Target, a DUF6894 domain-containing protein from Mesorhizobium: MSNYRFEVIRNGQWLGDAWVDLGSLSEMRREALKALHDIAVDEMASSDLDETVTVSVHDEVGRPVYSATLSVSQTLPAIHHVGR

Starting minibinder, 93 residues: SELSEEELIEILRAHLERALRIEDPEEAARVLREARRIVRGRASSRRARRARRRVRRESPELLEAVERAARSMPPGDAHLRLTFLFFLQFLRQ

Modelled complex:
């Protein structure tokens, strides 16, 4: 068991962090990717802009041990498609 | 349409109470994420901050219960624990 600090950043804005105990680096990476997926669904589905969400993980002494980023580049022709 | 401060407080309280009654932590986490989306999308930052402050002041037992629920989650649900703790941080801002 090791204690990790998970941190979430969206478009450069810090959204929050939390400490969790996990039993392996493989488990830590899996949980980071699950968190990224959940946050991306919530944040990106309601936005028309390019979005970047990052989950960063640090160990107990503050060293970075993992980071994952999901980026969406959107082309929205419907925004530019105003009646004919 | 923009929600009033009182409507925001009711939404926050109702979602907190509902999430605490739900046995499935994945569904409970979805309820908390929904509450945050509504508050962020239906209110100015100033009004949202006032509503969160009143919920903290008037219903601290709900925040404590969410924190207890987050602490009791097994390691395989760390991503759901993060959702609960992130919501608490949102309320405390």
């Amino acid at each position: 068991m090791s204690n990790y600090r998970f941190e979430v950043i969206r478009n450069g804005q810090w959204l929050g962090d939390a400490w969790v105990d996990l039993g392996s680096l493989s488990e830590m990476r899996r949980e980071a990717l699950k968190a990224l997926h959940d946050i991306a669904v919530d944040e990106m589905a309601s936005s028309d802009l390019d979005e970047t969400v990052t989950v960063s993980v640090h160990d107990e002494v503050g060293r970075p041990v993992y980071s994952a980023t999901l980026s969406v580049s959107q082309t929205l022709p419907a925004i530019h498609h105003v009646g004919r | 349409s923009e929600l009033s401060e009182e409507e925001l407080i009711e939404i926050l309280r109702a979602h907190l109470e509902r999430a605490l009654r739900i046995e499935d932590p994945e569904e409970a986490a979805r309820v908390l994420r929904e509450a945050r989306r509504i508050v962020r999308g239906r209110a100015s930052s100033r009004r949202a901050r006032r509503a969160r402050r009143r919920v903290r002041r008037e219903s601290p037992e709900l925040l404590e219960a969410v924190e207890r629920a987050a602490r009791s989650m097994p390691p395989g649900d760390a991503h759901l624990r993060l959702t609960f703790l992130f919501f608490l941080q949102f309320l405390r801002q």

The site combined a target helix, bearing the acidic Glu31, Asp38, Asp42 and Glu43, with neighboring strands that presented Phe6, Val8, Leu15, Gly16, Ala18 and Val20. The binder faced it mainly with helix 5 and the arginines of helix 2. All structures and outcomes described here came from a prediction model, not from measurement, and real binding may differ.

In round 1, with the starting design as the reference, H79F likely disfavored complex formation. His79, in binder helix 5, had hydrogen-bonded to target Glu31 and packed against Lys34 and Ala35. Phenylalanine keeps a ring but cannot form side-chain hydrogen bonds, which may explain why the variant could not be placed reliably on the target.

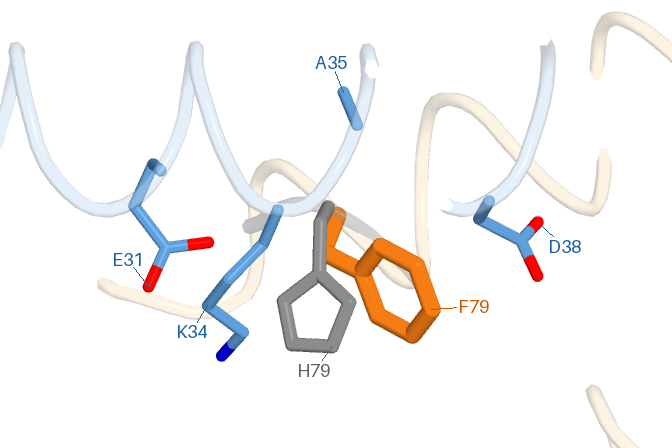
H79F near target Glu31, Lys34 and Ala35, with the old side chain in gray, the new one in orange and target residues in blue. The close-ups each come from a single predicted structure, whose polar contacts are dashed; a bond that most other predictions lack is treated as absent in the text.

In round 2, placing F86E in the reference shifted predicted binding unfavorably. Phe86, further along helix 5, had rested on target Leu15 and Gly16. The variant's position was uncertain, plausibly because a charged carboxylate is costly to bury against a nonpolar surface.

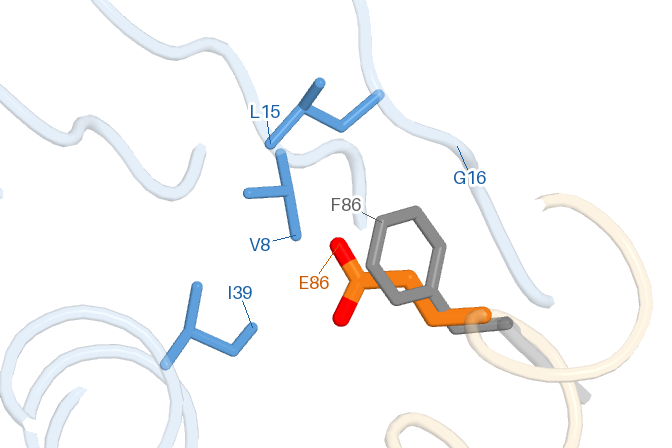
F86E near target Val8, Leu15, Gly16 and Ile39.

Round 3 tested R33V, which probably made a worse binder. Arg33, in helix 2, had packed against target Asp42 and formed a salt bridge with it. Valine has neither the charge nor the reach for that pairing, and no dependable model of the complex emerged.

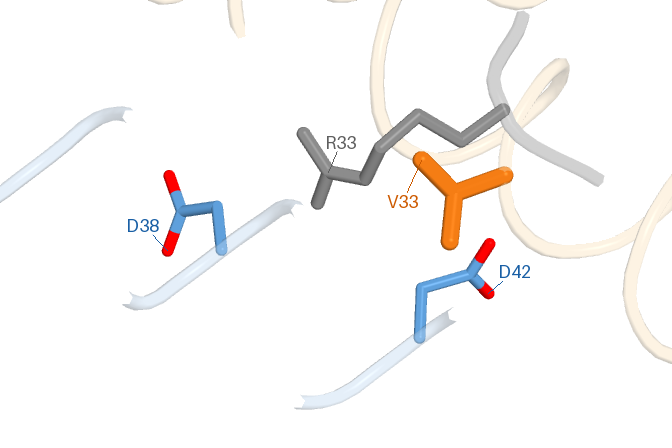
R33V near target Asp38 and Asp42.

With F86N, in round 4, the binder was predicted to hold the target more loosely. Its binding mode was again unresolved. Asparagine is neutral but polar, suggesting that the packing of Phe86 on target Leu15 and Gly16 called for a hydrophobic side chain, not merely an uncharged one.

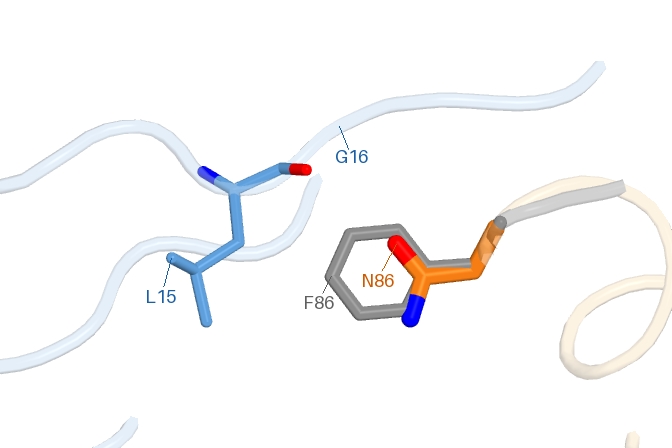
F86N laid onto the earlier design's pose, near target Leu15 and Gly16.

In round 5, the calculations indicated that L82Y disfavored complex formation. Leu82, in helix 5, had packed against target Phe6 and Ala18. Tyrosine's larger ring and polar hydroxyl may have fitted that nonpolar spot poorly, although the modelled complex was too uncertain to show this.

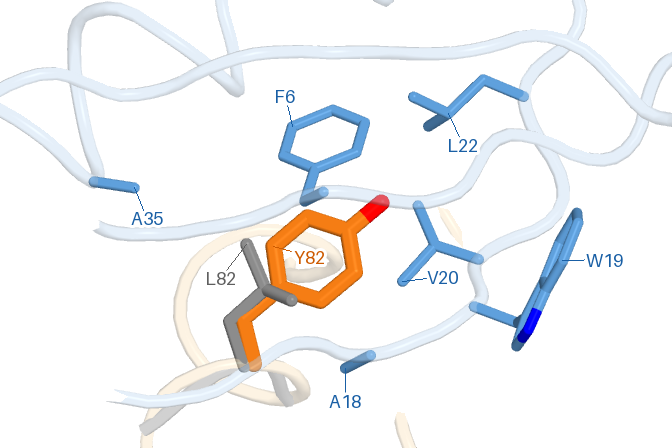
L82Y laid onto the earlier design's pose, near target Phe6, Ala18, Val20 and Ala35.

Round 6 paired A78S with R81F in helix 5, a combination that likely hindered association. Ala78 had packed against target Val20 and Glu31, with a backbone hydrogen bond to the latter, while Arg81 had only grazed Trp19, Val20 and Asp21. The variant added polarity at a close contact and removed a positive charge near an aspartate. It could not be docked convincingly, and the effects of the mutations could not be separated.

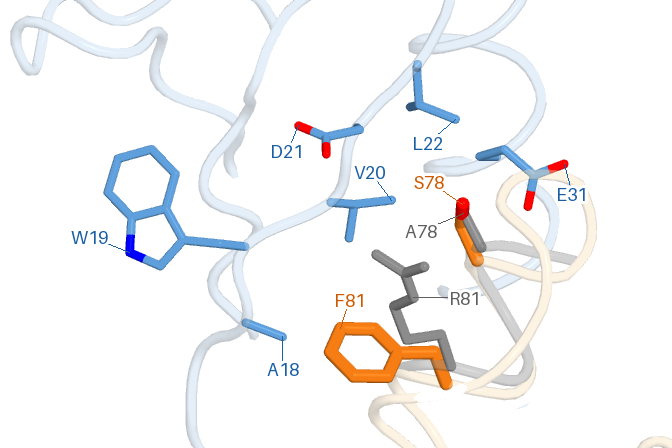
A78S and R81F near target Trp19, Val20, Asp21 and Glu31.

In round 7, introducing H79V moved predicted binding in an unfavorable direction and left the geometry of the complex in doubt. Like phenylalanine, valine cannot reproduce the side-chain hydrogen bond from His79 to target Glu31. With both a larger and a smaller nonpolar residue faring worse, histidine's polar ring seemed to matter.

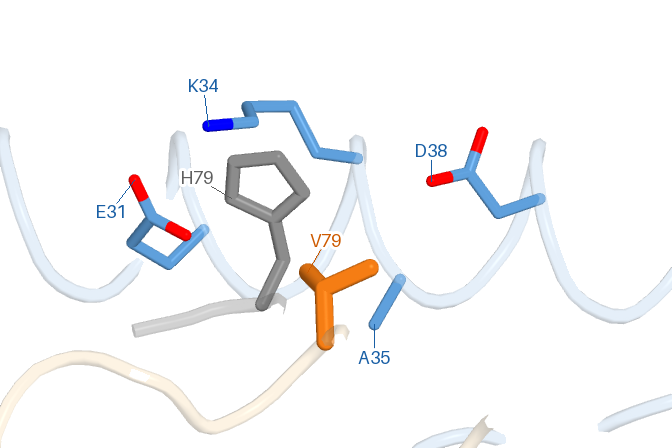
H79V near target Glu31, Lys34 and Ala35.

Round 8 introduced F86I, which probably made a better binder. Ile86 kept the contacts of Phe86 with target Leu15 and Gly16 and also reached Val8, while binder Leu82 gained packing against Val8 and Asp17. A compact, branched hydrophobic side chain may have let helix 5 settle more snugly on the strands. This variant became the reference.

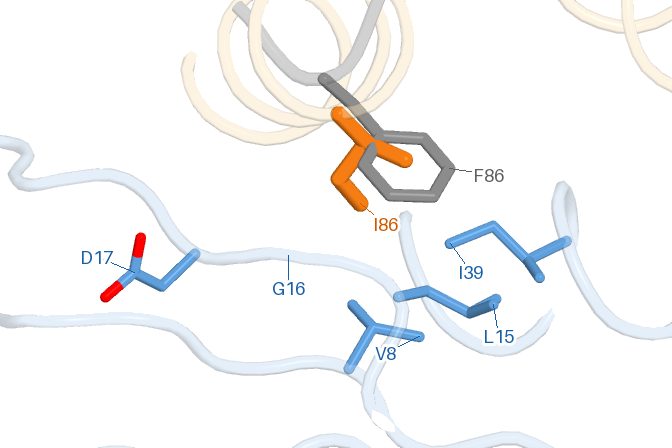
F86I near target Val8, Leu15 and Gly16.

For L80F, in round 9, the prediction was looser binding. Leu80 lay in helix 5 at the margin of the interface, just brushing target Asp38, and Phe80 did the same. The ring gained nothing there, but the contacts did not explain the decline.

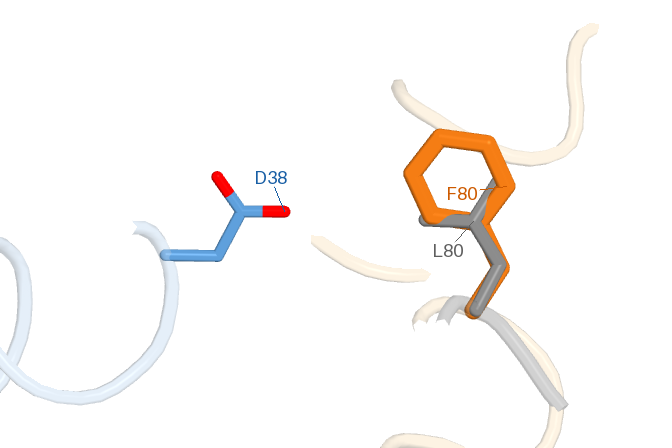
L80F near target Asp38.

In round 10, the calculations indicated that I86N with Q89L strongly disfavored complex formation. Ile86 had covered target Val8, Leu15 and Gly16, and Gln89, a turn further along helix 5, had packed against Trp14 and Gly16. The model found no reliable arrangement for the variant. Asparagine at position 86 had already fared poorly alone and could have been responsible, but a contribution from Q89L could not be excluded.

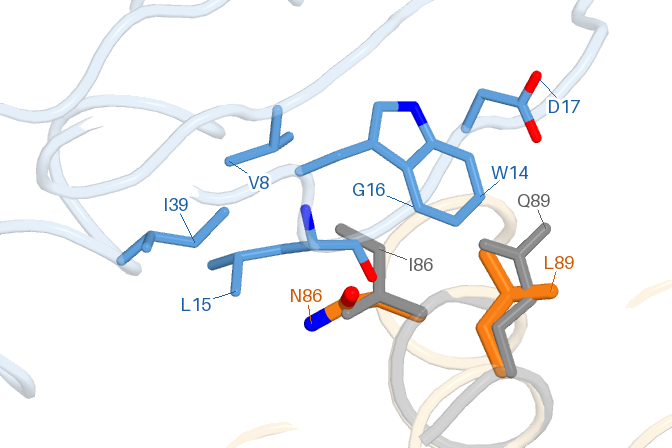
I86N and Q89L laid onto the earlier design's pose, near target Val8, Trp14, Leu15 and Gly16.

Round 11 combined L82S and I86L, which likely impaired complex formation severely. Leu82 had packed against target Phe6, Val8, Asp17 and Ala18, next to the patch under Ile86, and the variant's placement was unreliable. Small, polar serine would leave much of that surface uncovered, and leucine branches differently from isoleucine. The serine was the more drastic chemical change, but neither mutation was tested alone.

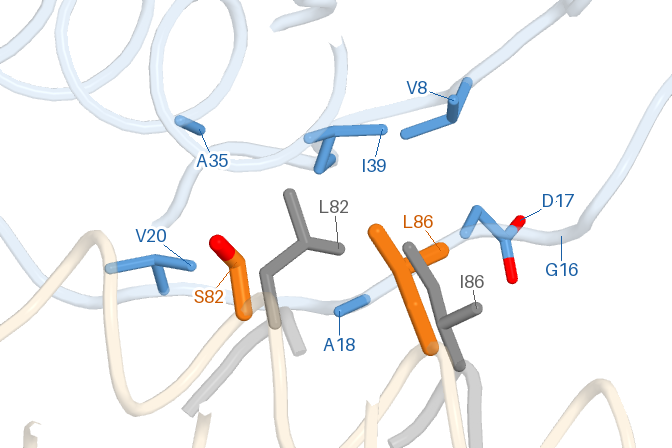
L82S and I86L near target Val8, Gly16, Asp17 and Ala18.

In round 12, L80I shifted the reference toward weaker predicted binding. The glancing contact of Leu80 with target Asp38 gave way to no consistent contact at all. So marginal a loss hardly explained the result. Since phenylalanine had also fared worse, leucine may have helped support the binder's own helix.

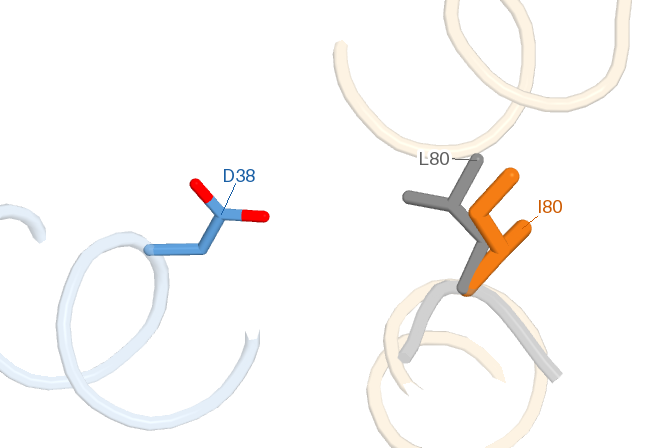
L80I near target Asp38.

Round 13 brought together R36H in helix 2 and G76F in the loop before helix 5, probably making a much better binder. His36 gave up the salt bridge from Arg36 to target Glu43 and lightly touched Leu15. Phe76, like Gly76, only skimmed target Glu31 and Lys34.

Elsewhere, binder Arg33 gained packing on target Ile39, and binder Arg37 a hydrogen bond to Ser46. Binder Glu26 came near the like-charged target Asp38, Leu82 lost its contacts with target Val8 and Asp17, and Ile86 lost that with Leu15. These shifts suggested that the binder had reseated with helix 2 more engaged, though neither mutation could be credited individually. Both were carried into the new reference.

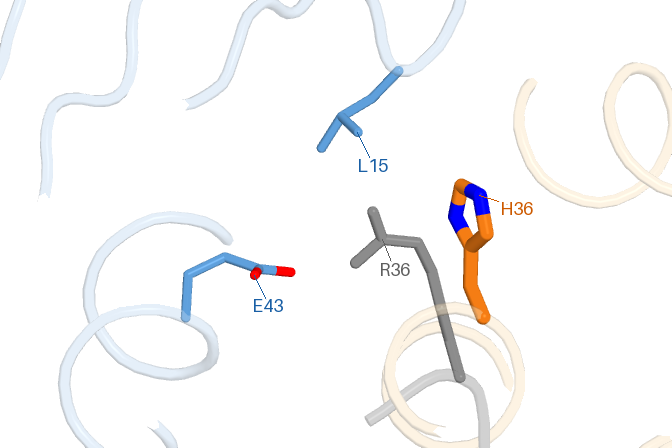
R36H near target Leu15 and Glu43.

With D77K, in round 14, the binder was expected to grip the target more tightly. This loop position made only slight contact with target Glu31 before and after, while binder Arg37 gained packing against Asp42 and Glu43. No new salt bridge appeared, so the benefit may have come from exchanging a negative charge for a positive one near an acidic surface. The reference now carried Lys77 as well.

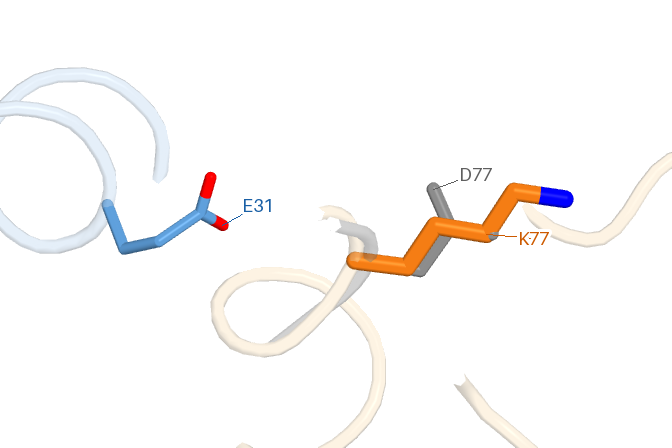
D77K near target Glu31.

In round 15, the calculations indicated that R33F strongly disfavored complex formation. Arg33 had packed against target Asp38 and Ile39 while pairing with Asp42. Phe33 packed against Leu15 and Ile39 but lost the salt bridge, and binder Ala78 and His79 lost packing on target Val20 and Glu31, respectively. As with valine, a nonpolar side chain appeared to be no substitute for arginine.

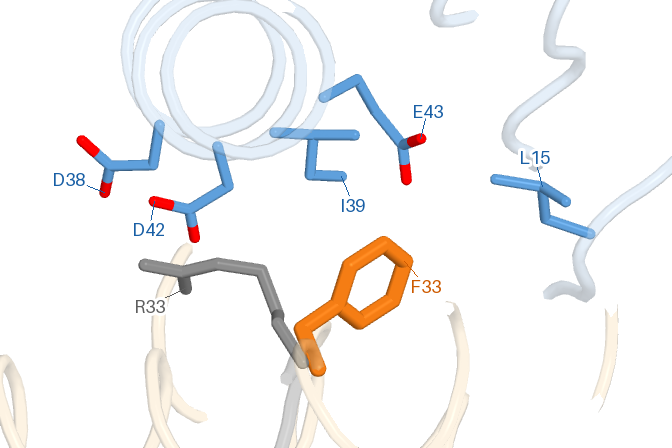
R33F near target Leu15, Asp38, Ile39 and Asp42.

Round 16 combined R33K and R40K in helix 2, which likely hindered association greatly. Arg33 had formed a salt bridge with target Asp42, and Arg40 with Glu43. Arg40 had also packed on target Leu15, close to the like-charged Arg10. Both lysines preserved the charge, yet the complex could not be modelled with confidence. Arginine's longer reach and flat, hydrogen-bonding guanidinium group may have mattered at one or both positions.

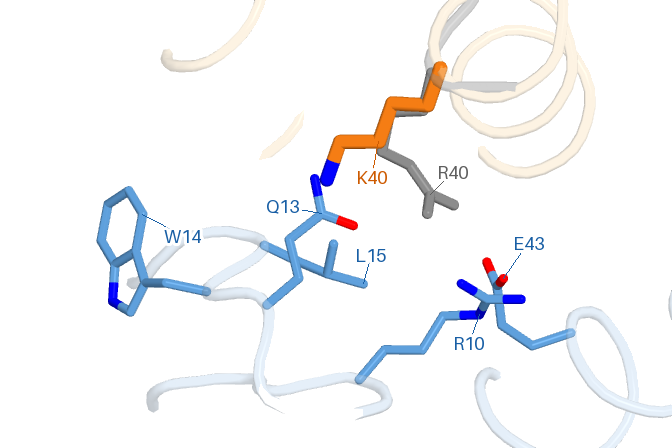
R40K laid onto the earlier design's pose, near target Arg10, Leu15 and Glu43.

In round 17, placing L85F in the reference shifted predicted binding sharply for the worse. Phe85, in helix 5, packed on target Ala18 just as Leu85 had. Binder Leu82 gained contact with target Asp17, while Ile86 traded Asp17 for Leu15. The ring may have nudged the helix, but these small changes did not account for so large a decline.

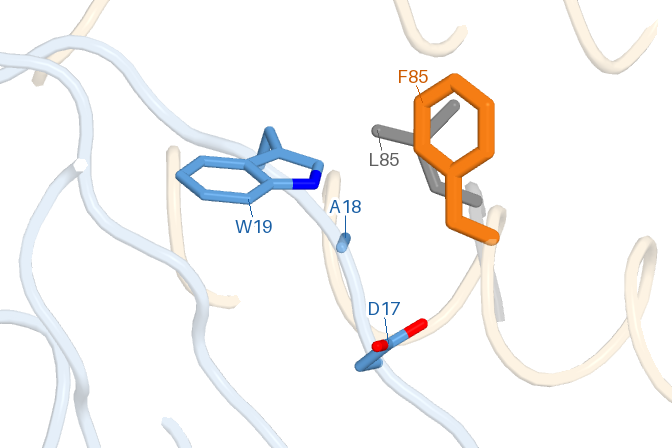
L85F near target Asp17, Ala18 and Trp19.

Round 18 tested A78Y, which probably made a much worse binder. Tyr78 retained alanine's packing on target Val20 and Glu31 and the backbone hydrogen bond, and extended to Asp21 and Leu22. However, neighboring binder His79 lost its packing against Glu31. The bulky ring may have disturbed the close fit at the start of helix 5, outweighing its wider contact.

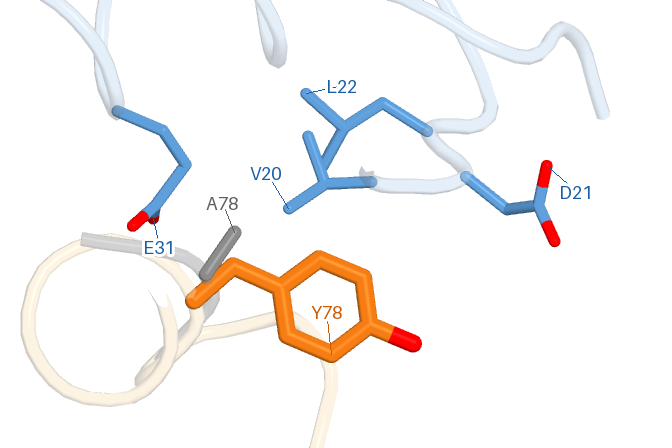
A78Y near target Val20, Asp21, Leu22 and Glu31.

The best design overall was the reference from round 14, carrying R36H, G76F, D77K and F86I. It had a confidently modelled interface and was predicted to bind far better than the starting design.

Final sequence: SELSEEELIEILRAHLERALRIEDPEEAARVLREAHRIVRGRASSRRARRARRRVRRESPELLEAVERAARSMPPFKAHLRLTFLIFLQFLRQ

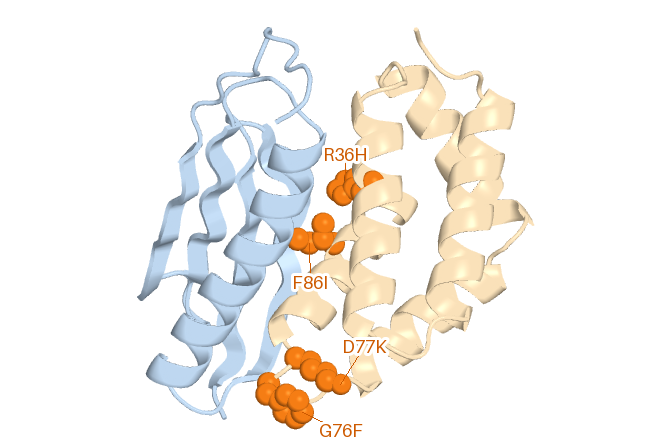
The final complex, with the target in pale blue, the binder in pale orange and side chains that differ from the start as orange spheres.

Overall, the predictions favored aliphatic side chains against the target's strands: binder Leu82 on Phe6 and Ala18, Leu85 on Ala18, and Ile86 on Val8, Gly16 and Asp17. At the end of this row in the final model, binder Gln89 packed on target Trp14 and hydrogen-bonded to Asp17. Beside target Glu31, the predictions favored a small residue at position 78, a hydrogen-bonding histidine at 79 and lysine over aspartate at 77.

Against the acidic helix, the preferred design used Arg33 to pair with target Asp42, Arg40 to pair with Glu43, and Arg37 to hydrogen-bond to Ser46. His36, which packed on target Leu15 in the final model, and Phe76 were supported only as a pair. The predictions argued against aromatic replacements at 78, 79, 80, 82 and 85, polar residues at 86, nonpolar residues at 33 or 79, isoleucine at 80, and exchanging both Arg33 and Arg40 for lysine.